User: The target is a DUF4358 domain-containing protein from Oscillospiraceae.

Target sequence: MKKLLAGITSLALCLSLTACGGDGKKAFDPSADAETLLNSGAFSESLTEIDQDTACLLYGIDASTVTACAVYGSTGATAEELAIFTLKDSDAAGTALSALQLRVEDRTEALASYLPNEITKLQSAVTEARGSSVLLVIAADYGPVDTFLEG

Starting minibinder: DRAKRIFDLARRVLFSPGRVTDGNITVERRQLDEDTYEATFTNNETGESASVTATGLRIFYDIVQIVLHALLQ

The predicted pose of the binder on its target:
Amino acid sequence: MKKLLAGITSLALCLSLTACGGDGKKAFDPSADAETLLNSGAFSESLTEIDQDTACLLYGIDASTVTACAVYGSTGATAEELAIFTLKDSDAAGTALSALQLRVEDRTEALASYLPNEITKLQSAVTEARGSSVLLVIAADYGPVDTFLEG
Amino acid sequence: DRAKRIFDLARRVLFSPGRVTDGNITVERRQLDEDTYEATFTNNETGESASVTATGLRIFYDIVQIVLHALLQ
């Protein structure tokens, strides 16, 4: 049994080498990837696009470091949010990632009394950096988000 | 249409200390201390008003949208 799984595990070592194709994970593309996620079924409402200046102010991201963004949010019905940035370099992306993580933490604390039914979405939020890009997703259904991240 | 109205009004509140008006709703932003903001929402038709406070401009924006969503239902 375990040796048959070890034979499959030797094939899975090849799959692990294929999974090491994690080096092949491309930076997020704000426009294309936002379109994919918005059409994936991850969100329970139609999110409203937020312009770059408003988004940078809200997140505390230095607009001079941003090369492109796609940001979408609820207008008060839910805590759902999608933000994808490309930035000038990976240091700027790391700073932006920390800012997005702080936003999730702050929203989770502050919105508990306003939108109590939305807190589990915030607790499951996805934040991820890839090279000089970053992603934030606060979703109703993380199944499609997980599928997107694996692809 | 309602989502766009909420977004546009909340964005104006975010960028404008003081008061902004959109039809029957007036929102007045006041800074209470270094990081605390108050929003007062007035129904211009009835004169009824209510206020909320928030710590941090980013959370303030979120709370303004939540309140506007409730008022514009």

All structures and outcomes here are computed predictions rather than measurements.

Does the binder lose affinity with I to F at position 6?

Model: Yes, the predicted loss is large. I6, in the binder's first helix, rests against target T75, and F keeps that contact. However, binder I59 loses target R107 and binder I66 loses target G76, suggesting that the bulky ring shifts how the binder sits. The starting design remains the current lead.

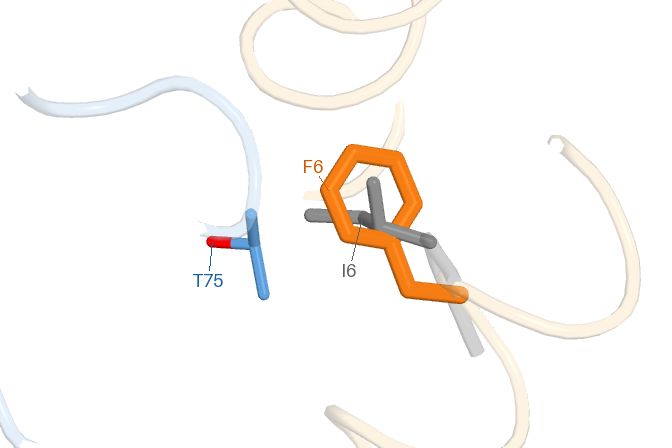
I to F at position 6 beside target T75, with the old side chain gray, the new one orange and target residues blue. These views use one predicted model apiece and draw its polar contacts as dashes; the discussion ignores those that don't recur across predictions.

User: I need a binder at least as good as the current lead. Does D to S at position 1 clear that bar?

Model: Yes, it is predicted to surpass it. This substitution removes a negative charge from the binder's N-terminal loop. Neither residue touches the target consistently, so the contacts do not explain the gain. This candidate becomes the current lead, and S1 carries forward.

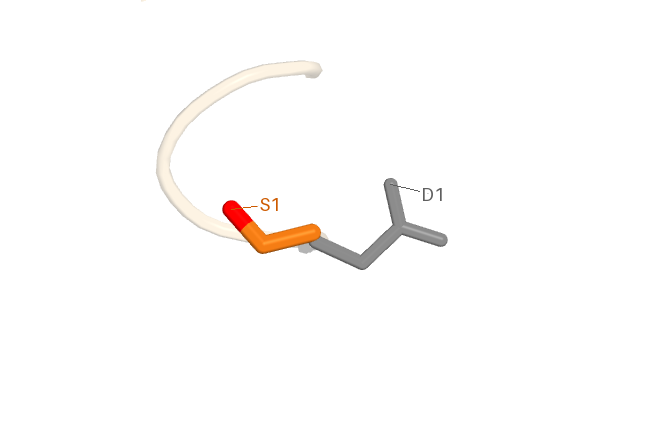
D to S at position 1, with no target residue near enough to draw.

User: What is the expected effect of I to K at position 63 on binding?

Model: It is expected to diminish binding greatly. I63, in the binder's second helix, lies against target Y114. K still reaches that ring, but hydrophobic contacts elsewhere go, including binder L14 with target L58. A charged group probably fits poorly where a nonpolar side chain meets the target, so I63 stays.

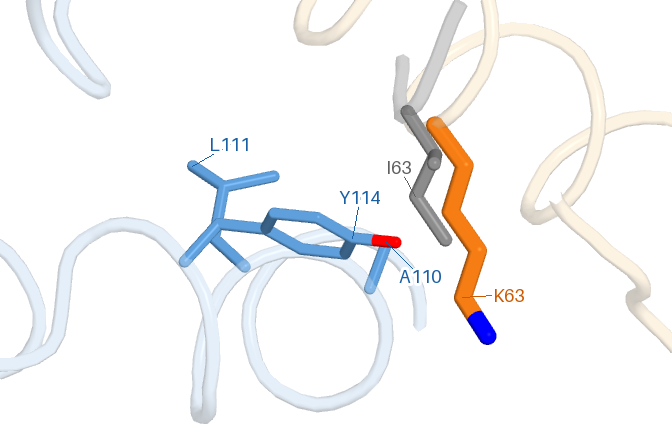
I to K at position 63, with target A110, L111 and Y114.

User: Would F to K at position 15 likely compromise the binder's hold on the target?

Model: Yes, severely, according to the prediction. F15, in the first helix, covers target T54 and L57. K forms salt bridges with target D51 and D53 and a hydrogen bond to T54, but leaves L57, while binder R11 loses its own bond to T54. The new polar pairings apparently cannot repay those losses.

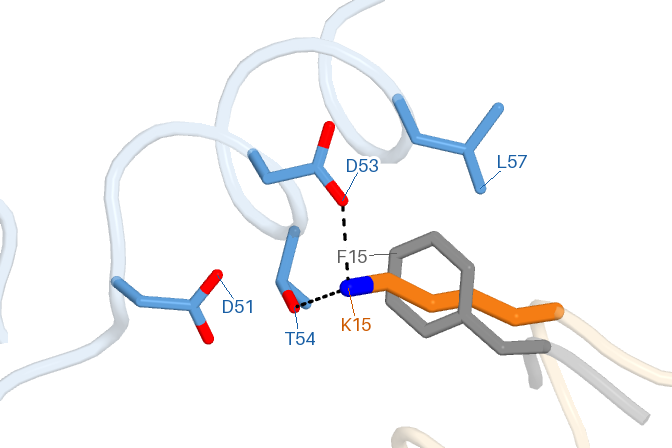
F to K at position 15, with target D51, D53, T54 and L57.

User: How would I to V at position 66 change the binder's engagement with the target?

Model: It weakens predicted engagement. From the second helix, I66 reaches target G76, Y114 and L115. V, one carbon smaller, retains G76 and Y114 but not L115, so the extra reach of I seems useful in this hydrophobic patch.

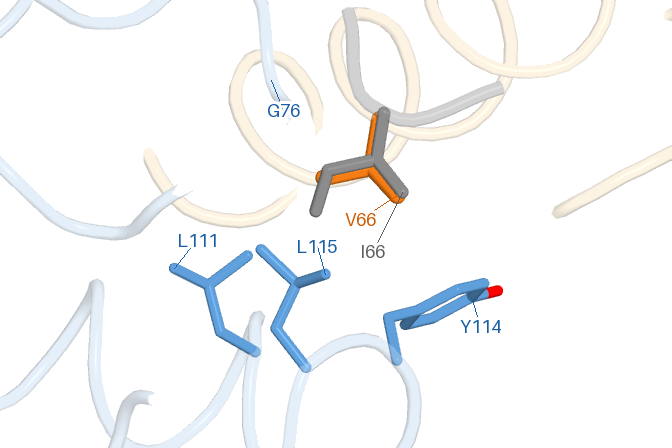
I to V at position 66, with target G76, L111, Y114 and L115.

User: Does the candidate with L to V at position 14 lose affinity?

Model: Yes, predicted affinity drops sharply. L14, in the first helix, nestles against target L57 and L58. V makes no lasting target contact, and neighbouring binder F15 loses target T54. Although still hydrophobic, V is probably too short to reach these leucines.

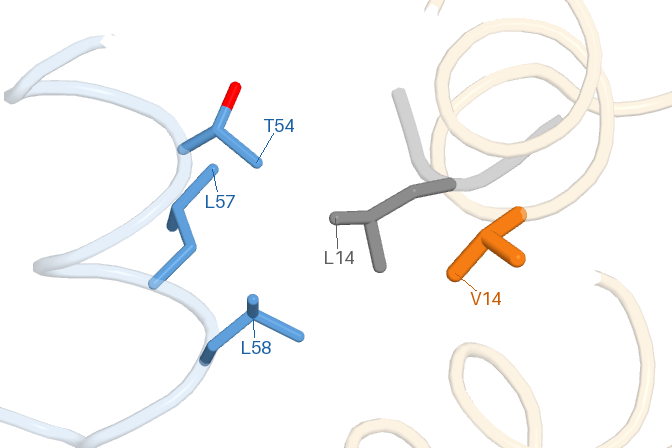
L to V at position 14, with target T54, L57 and L58.

User: Is the candidate with R to K at position 58 at least as good as the current lead?

Model: No, it is predicted to fall far short. Binder R58, in the second helix, touches target L58 and hydrogen-bonds to the backbone of target L57 and L58. K keeps the charge and the L58 contact but loses the bonds. The longer reach and branched hydrogen-bonding tip of R appear to supply something that charge alone cannot.

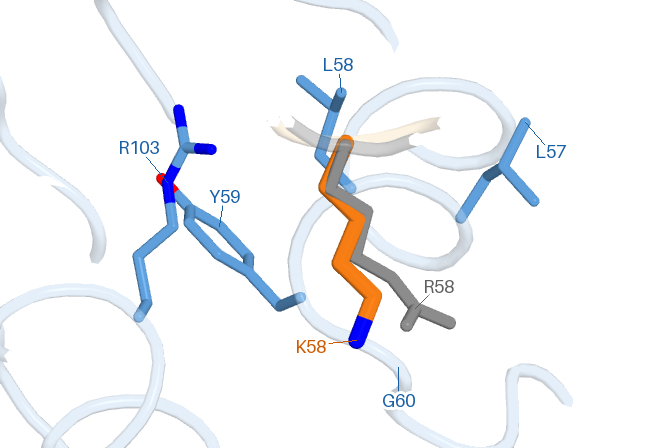
R to K at position 58, with target L57, L58, Y59, G60 and R103.

User: In short, what should R to A at position 11 do to binding?

Model: It is expected to reduce binding greatly. R11, in the first helix, forms a salt bridge with target D51 and a hydrogen bond to target T54. A loses both. Binder F7 picks up target S74 and T75, but that seems a poor replacement for a polar anchor.

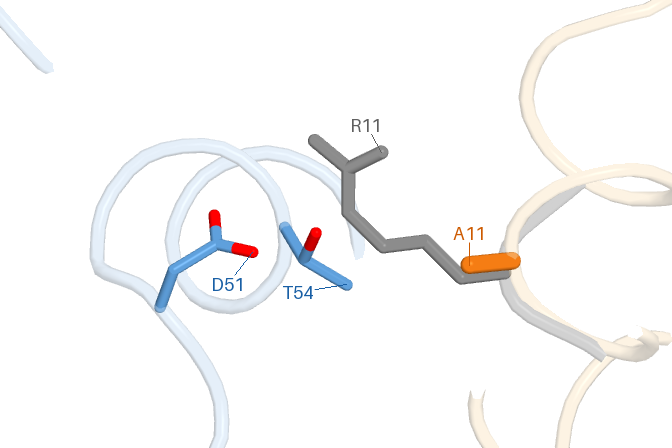
R to A at position 11, with target D51 and T54.

User: Would I to K at position 66 likely compromise the hold?

Model: Yes, the predicted hold is far weaker. I66 sits among target G76, Y114 and L115, whereas this candidate has no reliably modelled bound arrangement, so its contacts are unknown. The cost of burying a charge in that nonpolar patch is a plausible cause.

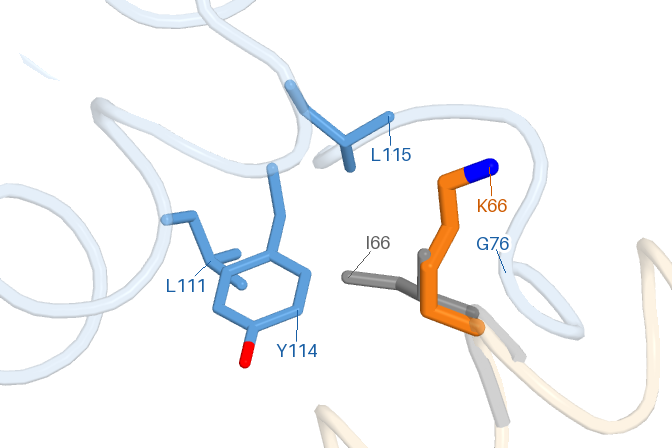
I to K at position 66, with target G76, L111, Y114 and L115.

User: How would Q to L at position 65 change engagement?

Model: It greatly weakens modelled engagement. Q65, in the second helix, leans on target T75, while L only grazes target S74, T75 and G76. This loop of small residues may suit a slender, polar side chain better than a branched hydrophobic one.

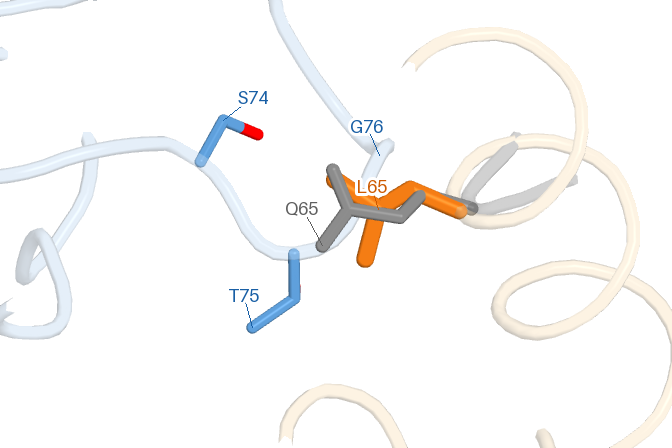
Q to L at position 65, with target S74, T75 and G76.

User: Does F to R at position 15 cost the binder affinity?

Model: Yes, a large loss is predicted. Unlike F, which lies on target T54 and L57, R finds no stable partner, and binder R11 again loses its hydrogen bond to T54. K and R both abandon target L57, pointing to a need for hydrophobic contact here despite the acidic residues nearby.

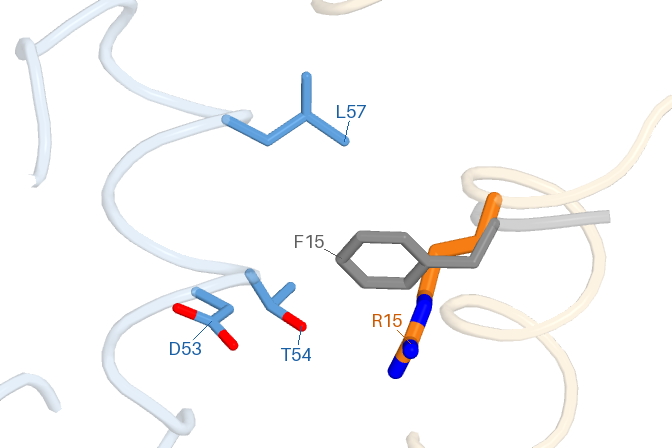
F to R at position 15, with target D53, T54 and L57.

User: Does R to L at position 58 clear the bar set by the current lead?

Model: No, it falls far below it in the prediction. The new side chain touches target L58 and R103 but cannot make the hydrogen bonds that R offers to the target backbone. As with K, simply occupying the site seems insufficient without the guanidinium group of R.

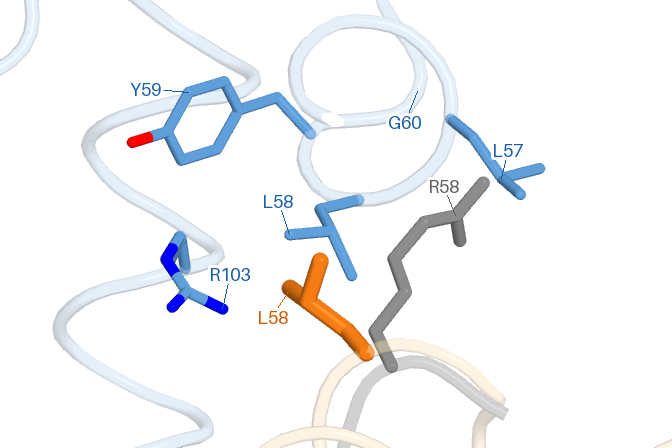
R to L at position 58, with target L57, L58, Y59, G60 and R103.

User: What is the expected effect of H to M at position 69?

Model: It is expected to diminish binding. H69, in the second helix, meets target G76 and A77, while M keeps only A77. Binder R58 also rearranges, trading its bond to the target L58 backbone for a salt bridge with target E81, close to the like charge of target R107. Either the lost ring contact or this rearrangement could contribute.

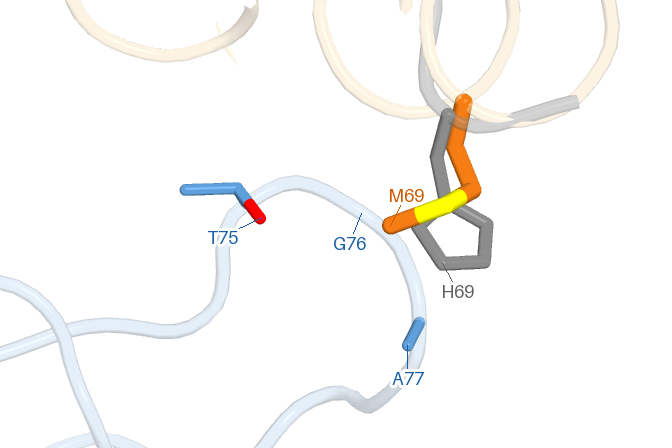
H to M at position 69, with target T75, G76 and A77.

User: Is V to L at position 52 likely to compromise the hold?

Model: Yes, the hold is predicted to loosen. This position lies in the binder's fourth strand, where both V and L merely brush target Y114. The contacts leave the decline unexplained.

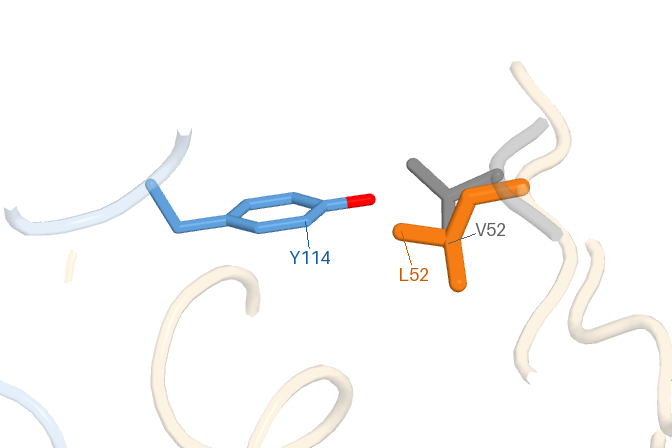
V to L at position 52, with target Y114.

User: How would I to D at position 63 alter engagement?

Model: Predicted engagement becomes much weaker. I63 rests on target Y114, but with D the binder cannot be placed on the target with confidence. Since both K and D fare badly, this position probably needs a nonpolar side chain rather than a charge of either sign.

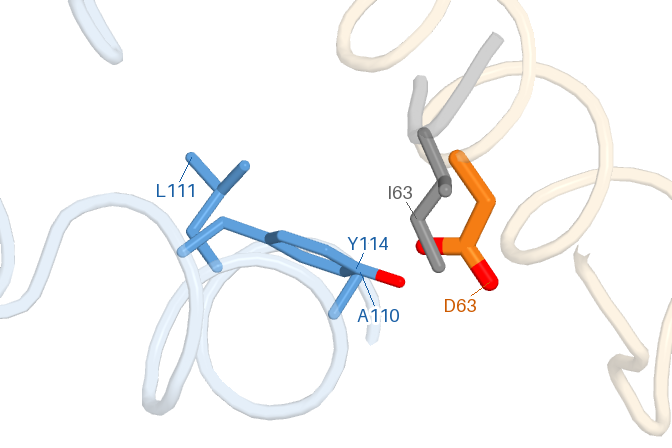
I to D at position 63, with target A110, L111 and Y114.

User: Does the candidate with I to M at position 6 lose affinity?

Model: Yes, computed affinity falls steeply. M only skims target T75, where I sits firmly. Binder Q65 also loses T75, and binder L14 loses target L58. A flexible, unbranched side chain may support the surrounding interface less well.

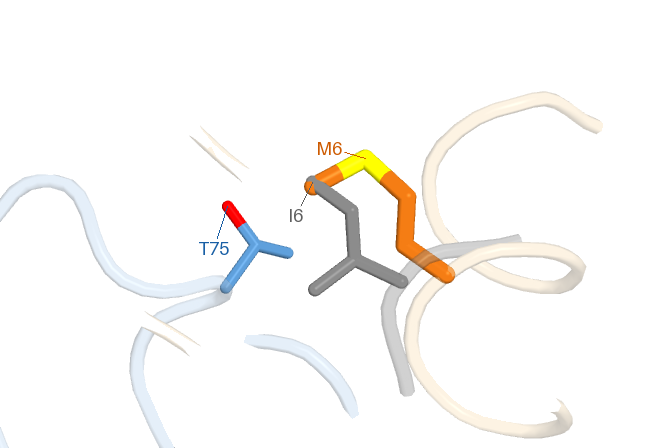
I to M at position 6, with target T75.

User: Does I to V at position 6 at least match the current lead?

Model: No, it is predicted to be far worse. V preserves the contact with target T75, yet binder L14 again loses target L58. With F, M and V all unfavorable, the particular size and shape of I seem to matter, perhaps for seating the helices.

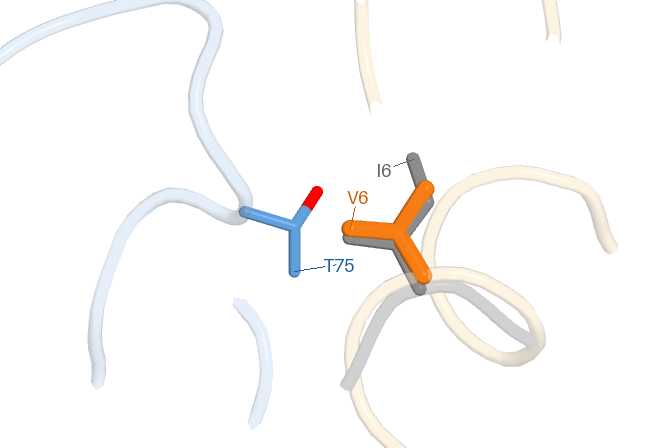
I to V at position 6, with target T75.

User: What effect on binding is expected from Y to F at position 61?

Model: It is expected to enhance binding. Both rings, in the second helix, lie against target L58, and removing the hydroxyl may suit that nonpolar neighbour. Binder F7 gains contact with target T54, and binder R11 adds close contact with target D51. Binder R58 exchanges its bond to the target L58 backbone for a salt bridge with target E81, while binder D62 loses its bridge to target R103. The E81 pairing also appears with M69, so it does not guarantee a gain. This candidate becomes the current lead.

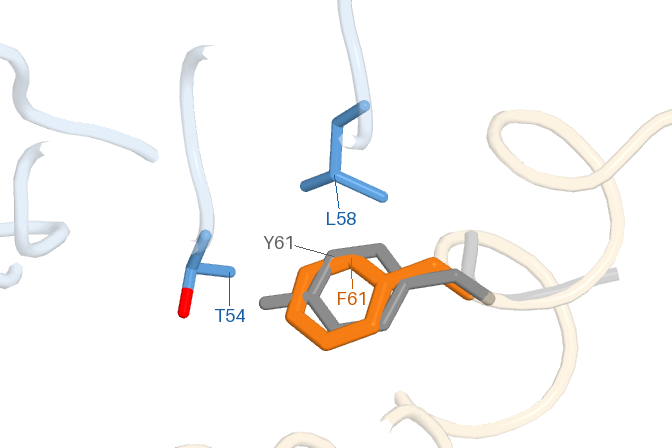
Y to F at position 61, with target T54 and L58.

User: Which design is best overall?

Model: The best combines D to S at position 1 with Y to F at position 61. It is predicted to bind far better than the starting design, and its interface is modelled with confidence.

Final sequence: SRAKRIFDLARRVLFSPGRVTDGNITVERRQLDEDTYEATFTNNETGESASVTATGLRIFFDIVQIVLHALLQ

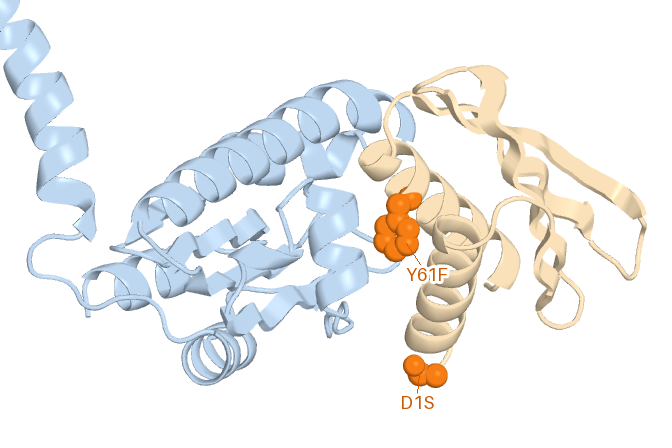
The whole final complex, with the target pale blue, the binder pale orange and the substituted side chains S1 and F61 as orange spheres.

User: What does this target want from a binder?

Model: The predictions favor well-fitted hydrophobic side chains over two patches. Binder L14, F15, L57 and F61 cover the patch around target L57 and L58, while binder I63 and I66 cover the one around target Y114 and L115. Along the target loop from T75 to A77, they favor binder I6, a polar Q65 and the ring of H69.

They also favor R at binder positions 11 and 58. R11 pairs with target D51 and T54, and R58 can bond to the target backbone or, as in the final design, to target E81. Binder F7 on target T48 and I50, binder I59 on the target helix around R107, and the salt bridge from binder D62 to R107 complete the interface, though these positions, like binder L57, are untested.

The predictions argue against charges at binder positions 15, 63 and 66, shorter side chains at 11, 14 and 66, reshaping I6, enlarging V52, and treating K as equivalent to R58. Even new salt bridges look like a poor trade when they displace hydrophobic contact with this target.